Side-chain choices in a minibinder against a Vibrionaceae DUF600 protein

The surface covered by this minibinder combined a stretch of beta strands with neighbouring loops and a helical segment, mixing charged groups with aromatic and aliphatic side chains. It belonged to the target, a DUF600 domain-containing protein from Vibrionaceae.

Target sequence: MNHTQDPQEIYEKIGQLIWSIFPDNGLEAYFYMQIYKTSTEKVYNWLTENGDKARYGFGDAPYNVYDKIEEQLKVLQQHEIFKKEPWTHCKVTVTDEGKLTINFAYIENENSWPGLYMRGVSELTVEEADEYGIPYEDWVKQQNKKAKA

Starting binder, 73 residues: MDFEEKEEKLLAKAEELKARLEEYKGDPEEARRFYQRFSDYIESVARSDDIDEEEVEAALREVDEELDRILNR

In silico complex, binder last:
Amino acid sequence: MNHTQDPQEIYEKIGQLIWSIFPDNGLEAYFYMQIYKTSTEKVYNWLTENGDKARYGFGDAPYNVYDKIEEQLKVLQQHEIFKKEPWTHCKVTVTDEGKLTINFAYIENENSWPGLYMRGVSELTVEEADEYGIPYEDWVKQQNKKAKA
Amino acid sequence: MDFEEKEEKLLAKAEELKARLEEYKGDPEEARRFYQRFSDYIESVARSDDIDEEEVEAALREVDEELDRILNR
């Protein structure tokens, strides 16, 4: 393991990989990932020029590129810079101008409502979606405790 | 498509997929990759708030086609 690797090199590789599949009519591309010891989940979608969210079909997705991004994010998760700030979820955003940002979140329990999201509750709130890569509305709905609900 | 219908369809497909992959006699790593890709895809479908019933059914048919290809090799 290259523990002294500059995280910027990792970010650059991720950006190149997402750029290689950046949609022709895309404004922003989003790569979400959750990484636990026993499971991973990754989602890719993008914002089109019309304001719609788009995704690949099951048979159409560039899985080899997804796998390479996952590999880099796993290396990043284990990097010493996160020793005191661990994370389990991230959202990588690449704009049509080539700007990359990554937002991280720590969700200790993989069986929490974000881990149960596969049950069809689909909308991310602005706050949670931008910071944690999970749907805030789903969180609020499942908790039924947030003032915004 | 209402939320409960979408969830029910996705969970039913997940149960079907698990059962069919238990029958797979080939490389266990290939079965694991297929399940991982299905899990990722289902999450993507679940996150879509503007998807209708026809689109969900089409998505699940795509999975069936790929599964049949794997099982029949």

Every binding outcome came from a predicted score for the interface, and the structures too were computed, not measured.

The binder's second helix made most of the starting contacts. Its Gln36, Ser39 and Asp40 hydrogen-bonded to target strand residues Thr40, Glu41 and Lys42, while side chains from the second and third helices gathered around target Phe58. Each variant was made from the best design so far and compared with it.

Variant 1 was R47T/D49N. Binder Arg47, in the second helix, had rested against target Val43 and Tyr117, while the loop residue Asp49 had no lasting partner. Predicted binding was essentially unchanged, and the starting design stayed. Thr47 only grazed Tyr117, but Asn49 met target Pro135, and the first helix gained contacts with target Met118 and Gln142. These may have offset the shorter reach of threonine.

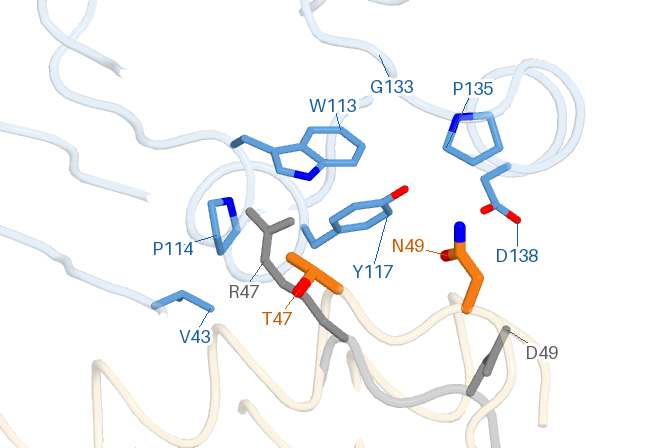
R47T/D49N near target Val43, Tyr117 and Pro135, with old side chains in gray, new ones in orange and target residues in blue. These views use one predicted model apiece and draw its polar contacts as dashes; some don't hold up in repeat predictions, and the text doesn't count them.

Variant 2, S39P/R47K, replaced the second-helix serine that hydrogen-bonded to target Glu41, along with the arginine lying against target Val43 and Tyr117. The result was a large predicted loss, and the pair was dropped. The binder could not be placed with confidence. Proline lacks the amide hydrogen that a helix relies on, making it a likelier cause than the conservative lysine, though neither was tested alone.

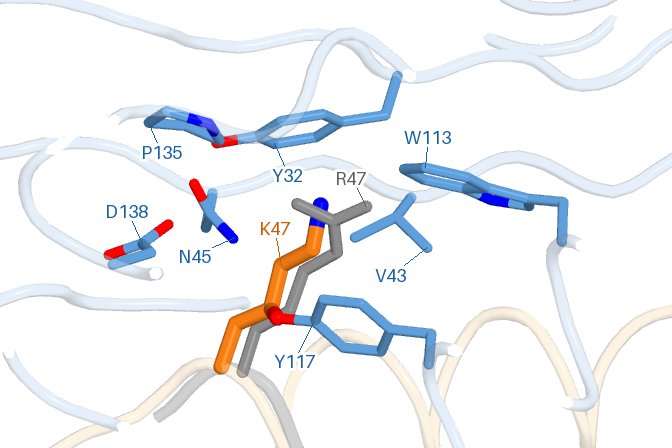
R47K beside target Val43, Trp113 and Tyr117.

Variant 3 combined F3V/R47Y. Binder Phe3, in the first helix, had only brushed target Val121, and Arg47 had covered target Val43 and Tyr117. By the model, this variant was about as likely to bind as the start, which was retained. The binder shifted, with Tyr47 against Tyr117 but off Val43, and Val3 had no stable contact. An aromatic ring at position 47 thus brought no evident benefit in this combination.

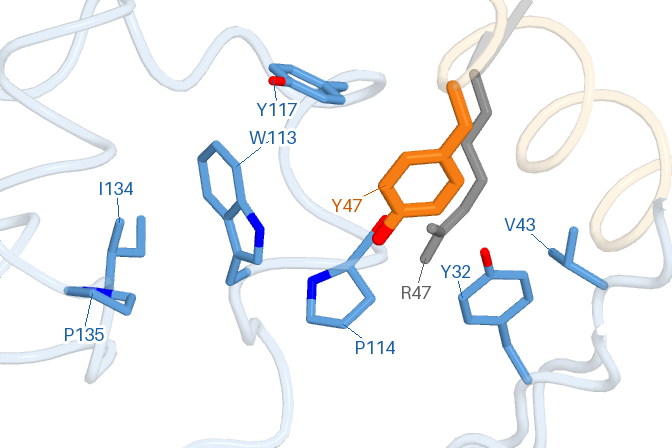
R47Y with target Val43, Trp113 and Tyr117.

In variant 4, E7P/Y41R, binder Glu7 of the first helix had formed a salt bridge with target Arg119, and Tyr41 of the second had lain against target Gly57 and Phe58. The pair was far inferior by the score and was set aside. No reliable binding arrangement emerged. Glycine leaves its backbone exposed for a flat ring to cover, and a flexible, charged arginine may have suited that spot poorly. The proline could also have disturbed the first helix.

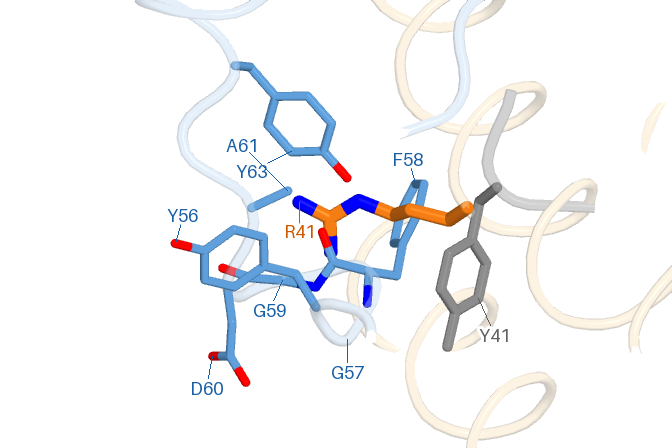
Y41R laid onto the earlier design's pose, near target Gly57, Phe58 and Tyr63.

Variant 5, E43A/R47F, altered positions one turn apart on the second helix. Both old residues had touched target Val43, and Arg47 had also reached target Tyr117. The substitutions were predicted to strengthen binding, and this became the best design so far. Phe47 kept the arginine's partners and added target Trp113, while Ala43 sat against target Pro114. Removing charges from a largely nonpolar patch probably made it easier to bury, although the credit could not be divided between the substitutions.

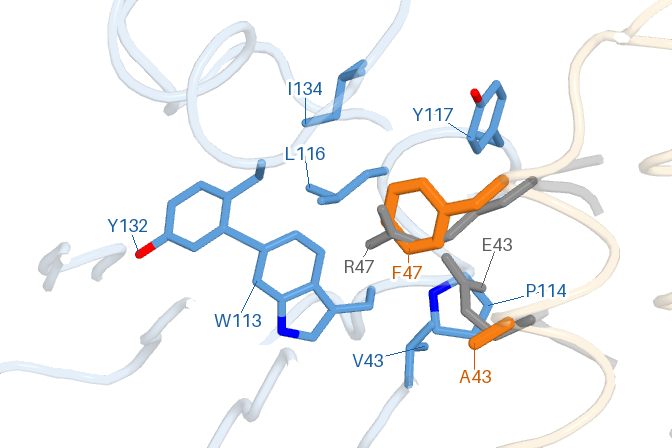
E43A/R47F among target Val43, Trp113, Pro114 and Tyr117.

Variant 6 added E7P/Y41K to that design, in which binder Glu7 only skimmed target Arg119 and Tyr41 still covered target Gly57 and Phe58. The model made it much less likely to bind, so neither substitution was kept. Its position on the target was uncertain. Lysine offers no flat face to replace the ring, but the accompanying proline again prevented a clean assignment of blame.

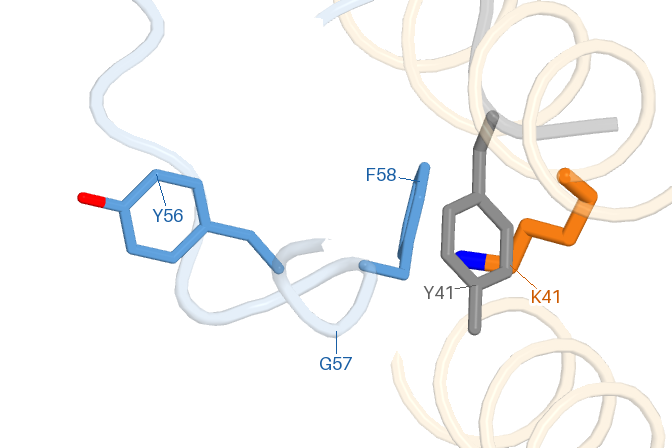
Y41K overlaid on the earlier design's pose, with target Tyr56, Gly57 and Phe58.

Variant 7 was E4Q/Y41P. Binder Glu4, in the first helix, had no consistent target contact, whereas Tyr41 lay on target Gly57 and Phe58. A large predicted loss followed, and the variant was discarded. No dependable complex was modelled. Since the glutamine was a mild change away from the interface, the probable cause was Pro41, which removed the ring and could also have kinked the main contact helix.

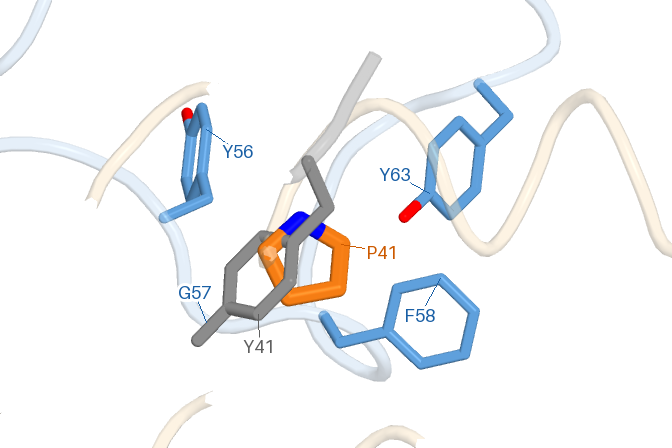
Y41P placed on the earlier design's pose, beside target Gly57, Phe58 and Tyr63.

Variant 8, E7L/F38L, exchanged residues at the margins of the interface. Binder Glu7 had made glancing contact with target Arg119, as had Phe38, in the second helix, with target Phe58. It was far superior by the score and became the best design so far, with E43A/R47F still in place.

The binder settled into a different position. Leu7 had no steady partner, but Leu38 now pressed against Phe58, as did binder Glu62, while binder Phe34 and Glu66 drew away from that ring. Target Arg55 gained a hydrogen bond with the backbone of binder Asp50 and a salt bridge with binder Glu55. The smaller leucine at position 38 may have let the helices seat differently around Phe58, though an indirect effect of Leu7 could not be excluded. Much of the change occurred at residues that had not been substituted.

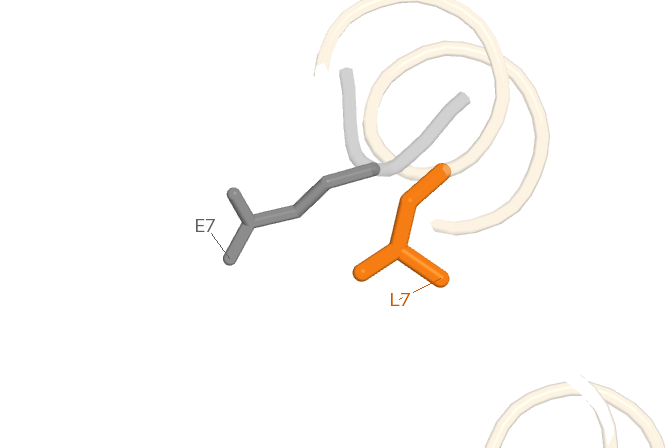
E7L, with the old binder laid onto the new pose and no target residue near enough to draw.

Variant 9 introduced Y41I/A59V. Binder Tyr41 had covered target Gly57 and Phe58, and Ala59, in the third helix, had just reached Phe58. Binding was predicted to weaken sharply, leaving variant 8 in place. The model found no convincing placement. Both new residues branch close to the backbone, which helices tend to disfavor. Isoleucine may also have lacked the ring's shape, and valine may have crowded Phe58.

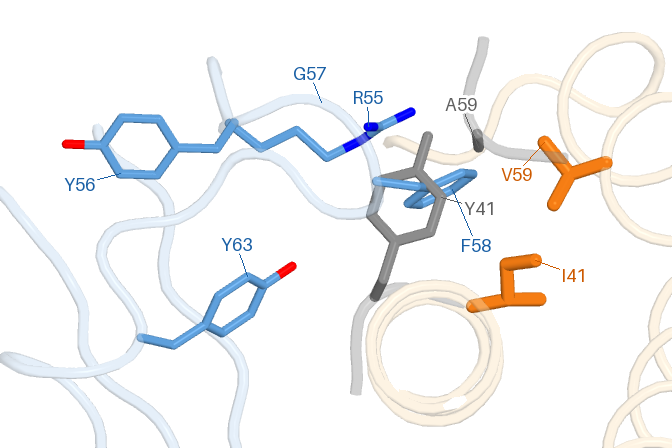
Y41I/A59V near target Arg55, Gly57 and Phe58.

Variant 10 was F47M/E62K. Binder Phe47 now lay against target Tyr32, Val43 and Tyr117, while Glu62, in the third helix, touched target Phe58 and hydrogen-bonded to the backbone of target Gly59. The variant was about level by the score and was not carried forward. Met47 kept the ring's partners and added target Trp113 and Pro114. Lys62 stayed against Phe58, bonded to its backbone and formed a salt bridge with target Asp60. However, binder Asp40 came close to the like charge of target Glu41, which may have cancelled any benefit from the added contacts.

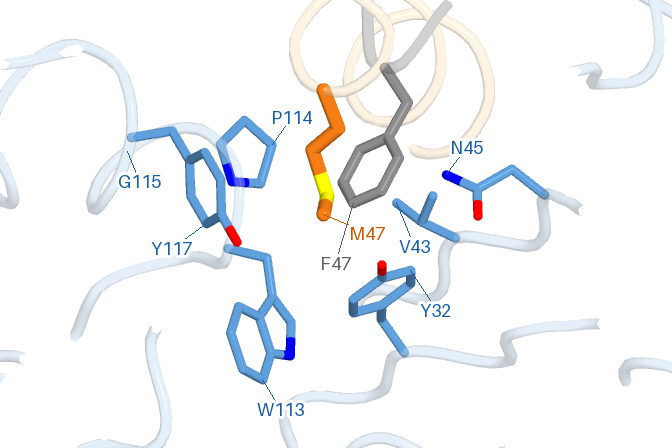
F47M among target Tyr32, Val43, Trp113, Pro114 and Tyr117.

Variant 11 carried D40E/V63K. Binder Asp40 had engaged target Lys42 through close packing, a salt bridge and a hydrogen bond to its backbone. Val63, in the third helix, had leaned on target Phe58. This variant was far less likely to bind, by the model, and was rejected. The binder moved, and Glu40 only grazed Lys42 and its surroundings. Lys63 still touched Phe58, but binder Ser44, Asp50 and Glu62 lost contacts with target Val43, Arg55 and Phe58, respectively. Glutamate's extra carbon may have spoiled a precise polar fit, and a charge beside Phe58 may have added to the cost.

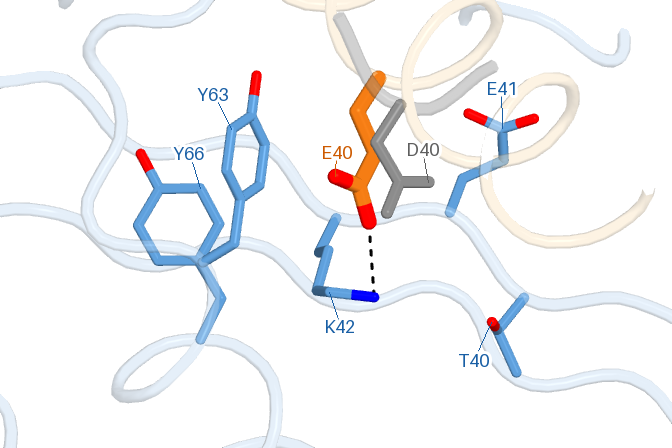
D40E with target Glu41, Lys42, Tyr63 and Tyr66.

Variant 12, R37L/F47L, put leucines in the second helix where Arg37 had met target Tyr63 and Phe47 had met target Tyr32, Val43 and Tyr117. The predicted loss was large, and variant 8 stood. With no trustworthy complex, contacts could not explain the result. Leucine might have been too short to replace either residue.

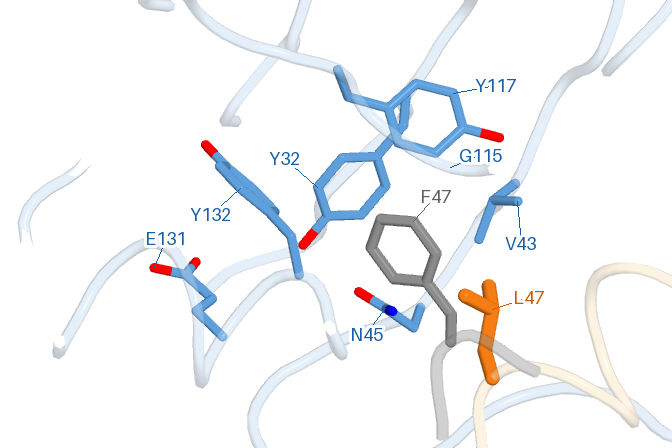
F47L superimposed on the earlier design's pose, near target Tyr32, Val43 and Tyr117.

Variant 13, D50Y/E55Q, changed partners of target Arg55, which binder Asp50 had held through its loop backbone and Glu55 through a salt bridge from the third helix. It proved markedly inferior by the score and was not kept. Tyr50 only brushed target Lys53 and Arg55, and Gln55 lay against target Gly57. Binder Phe34 returned to target Phe58, while binder Ser44 left target Val43 and Glu62 lost its bond to target Gly59. Removing both acids near the arginine plausibly loosened the wider interface.

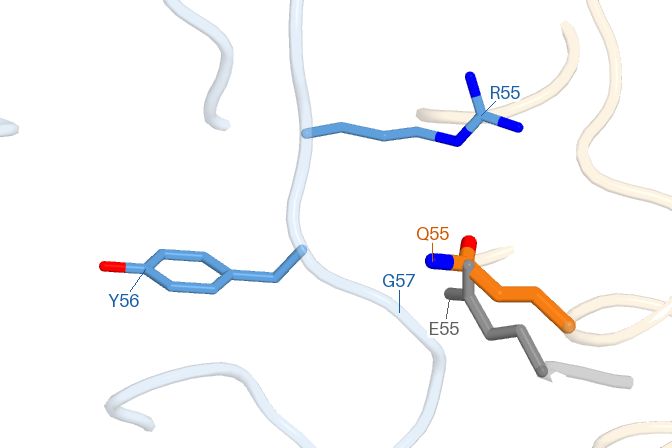
E55Q beside target Arg55, Tyr56 and Gly57.

Variant 14, F47W/A59Y, enlarged binder Phe47, which had contacted target Tyr32, Val43 and Tyr117, and Ala59, which had lightly touched target Phe58. The pair was predicted to weaken binding greatly and was dropped. In the shifted complex, Trp47 retained only Tyr32, and Tyr59 skimmed target Arg55. Binder Phe34 and Arg37 replaced Leu38 against Phe58, Asp50 traded its backbone bond to Arg55 for a salt bridge, and Glu62 lost its bond to target Gly59. Either bulky ring could have pushed the binder out of place.

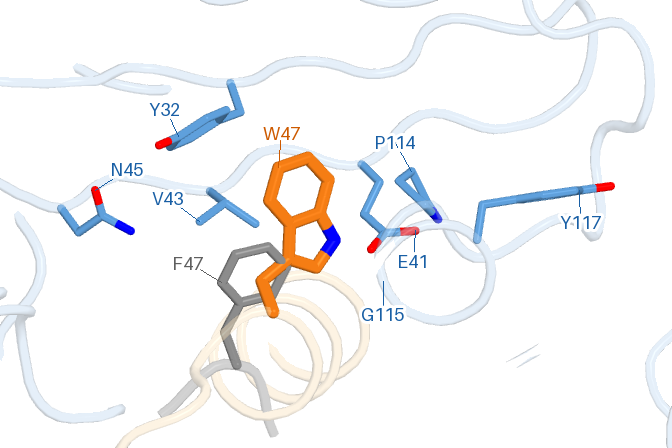
F47W with target Tyr32, Val43 and Tyr117.

Variant 15 was F34P/E55K. Binder Phe34, in the second helix, had scarcely touched target Phe58, while Glu55 had paired with target Arg55. The model returned a large predicted loss, so the best design so far was unchanged. Neither new residue held a stable contact, and binder Ser44, Asp50 and Glu62 lost their respective contacts with target Val43, Arg55 and Phe58. Repulsion between lysine and Arg55 was a plausible cause, as was a helix distorted by proline.

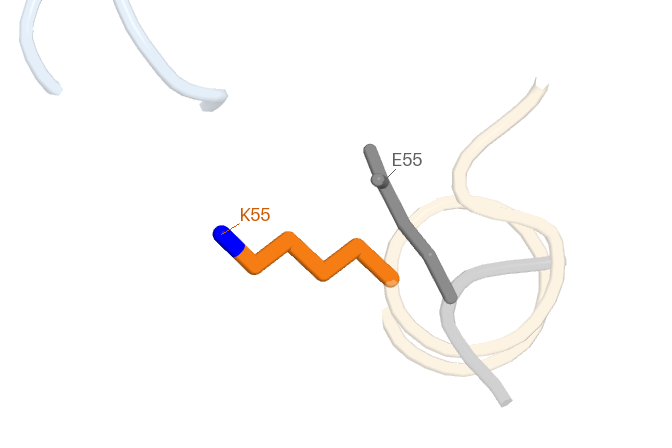
E55K, with the old binder overlaid on the new pose and no target residue within drawing range.

Variant 16, Y41L/E62D, shortened binder Tyr41, which had rested on target Gly57 and Phe58, and Glu62, which had reached Phe58 and the backbone of target Gly59. It was far inferior by the score and was set aside. The binder had no well-defined position. Leucine is nonpolar and comfortable in helices, so those properties may have been insufficient at position 41, although the shorter reach of Asp62 could also have mattered.

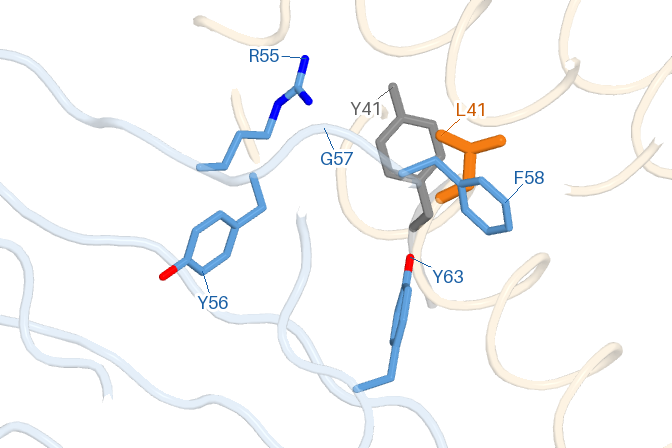
Y41L laid onto the earlier design's pose, beside target Gly57, Phe58 and Tyr63.

The best design overall was variant 8, which carried E7L/F38L/E43A/R47F relative to the start. It was far more likely to bind than the starting design, by the model, and its interface was predicted with confidence.

Final sequence: MDFEEKLEKLLAKAEELKARLEEYKGDPEEARRFYQRLSDYIASVAFSDDIDEEEVEAALREVDEELDRILNR

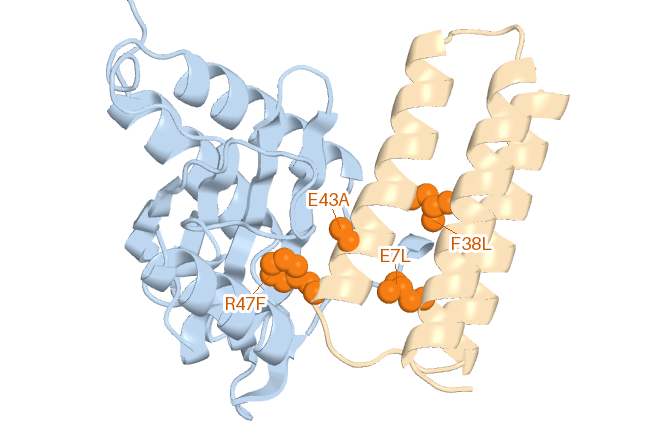
The whole final complex, with the target in pale blue, the binder in pale orange and side chains that differ from the start as orange spheres.

The predictions favored a binder that surrounded target Phe58 with Leu38, Tyr41, Glu62 and Val63, with the tyrosine ring also covering target Gly57. On the strands, they favored a small, uncharged Ala43 together with Phe47 against target Tyr32, Val43 and Tyr117. Methionine was a comparable choice at position 47 when paired with Lys62.

Around these patches, the favored design set a short acid, Asp40, against target Lys42, Gln36 against the backbone of target Thr40, and Arg37 along target Tyr63. It held target Arg55 with Ser48, the backbone of Asp50 and the negative charge of Glu55.

Because substitutions came in pairs, single-position rules remained inferences. Within that limit, the predictions argued against replacing binder Tyr41, putting proline in the helices, lengthening Asp40, placing a charge at position 63, removing or reversing the charge at position 55, and adding bulk at position 59.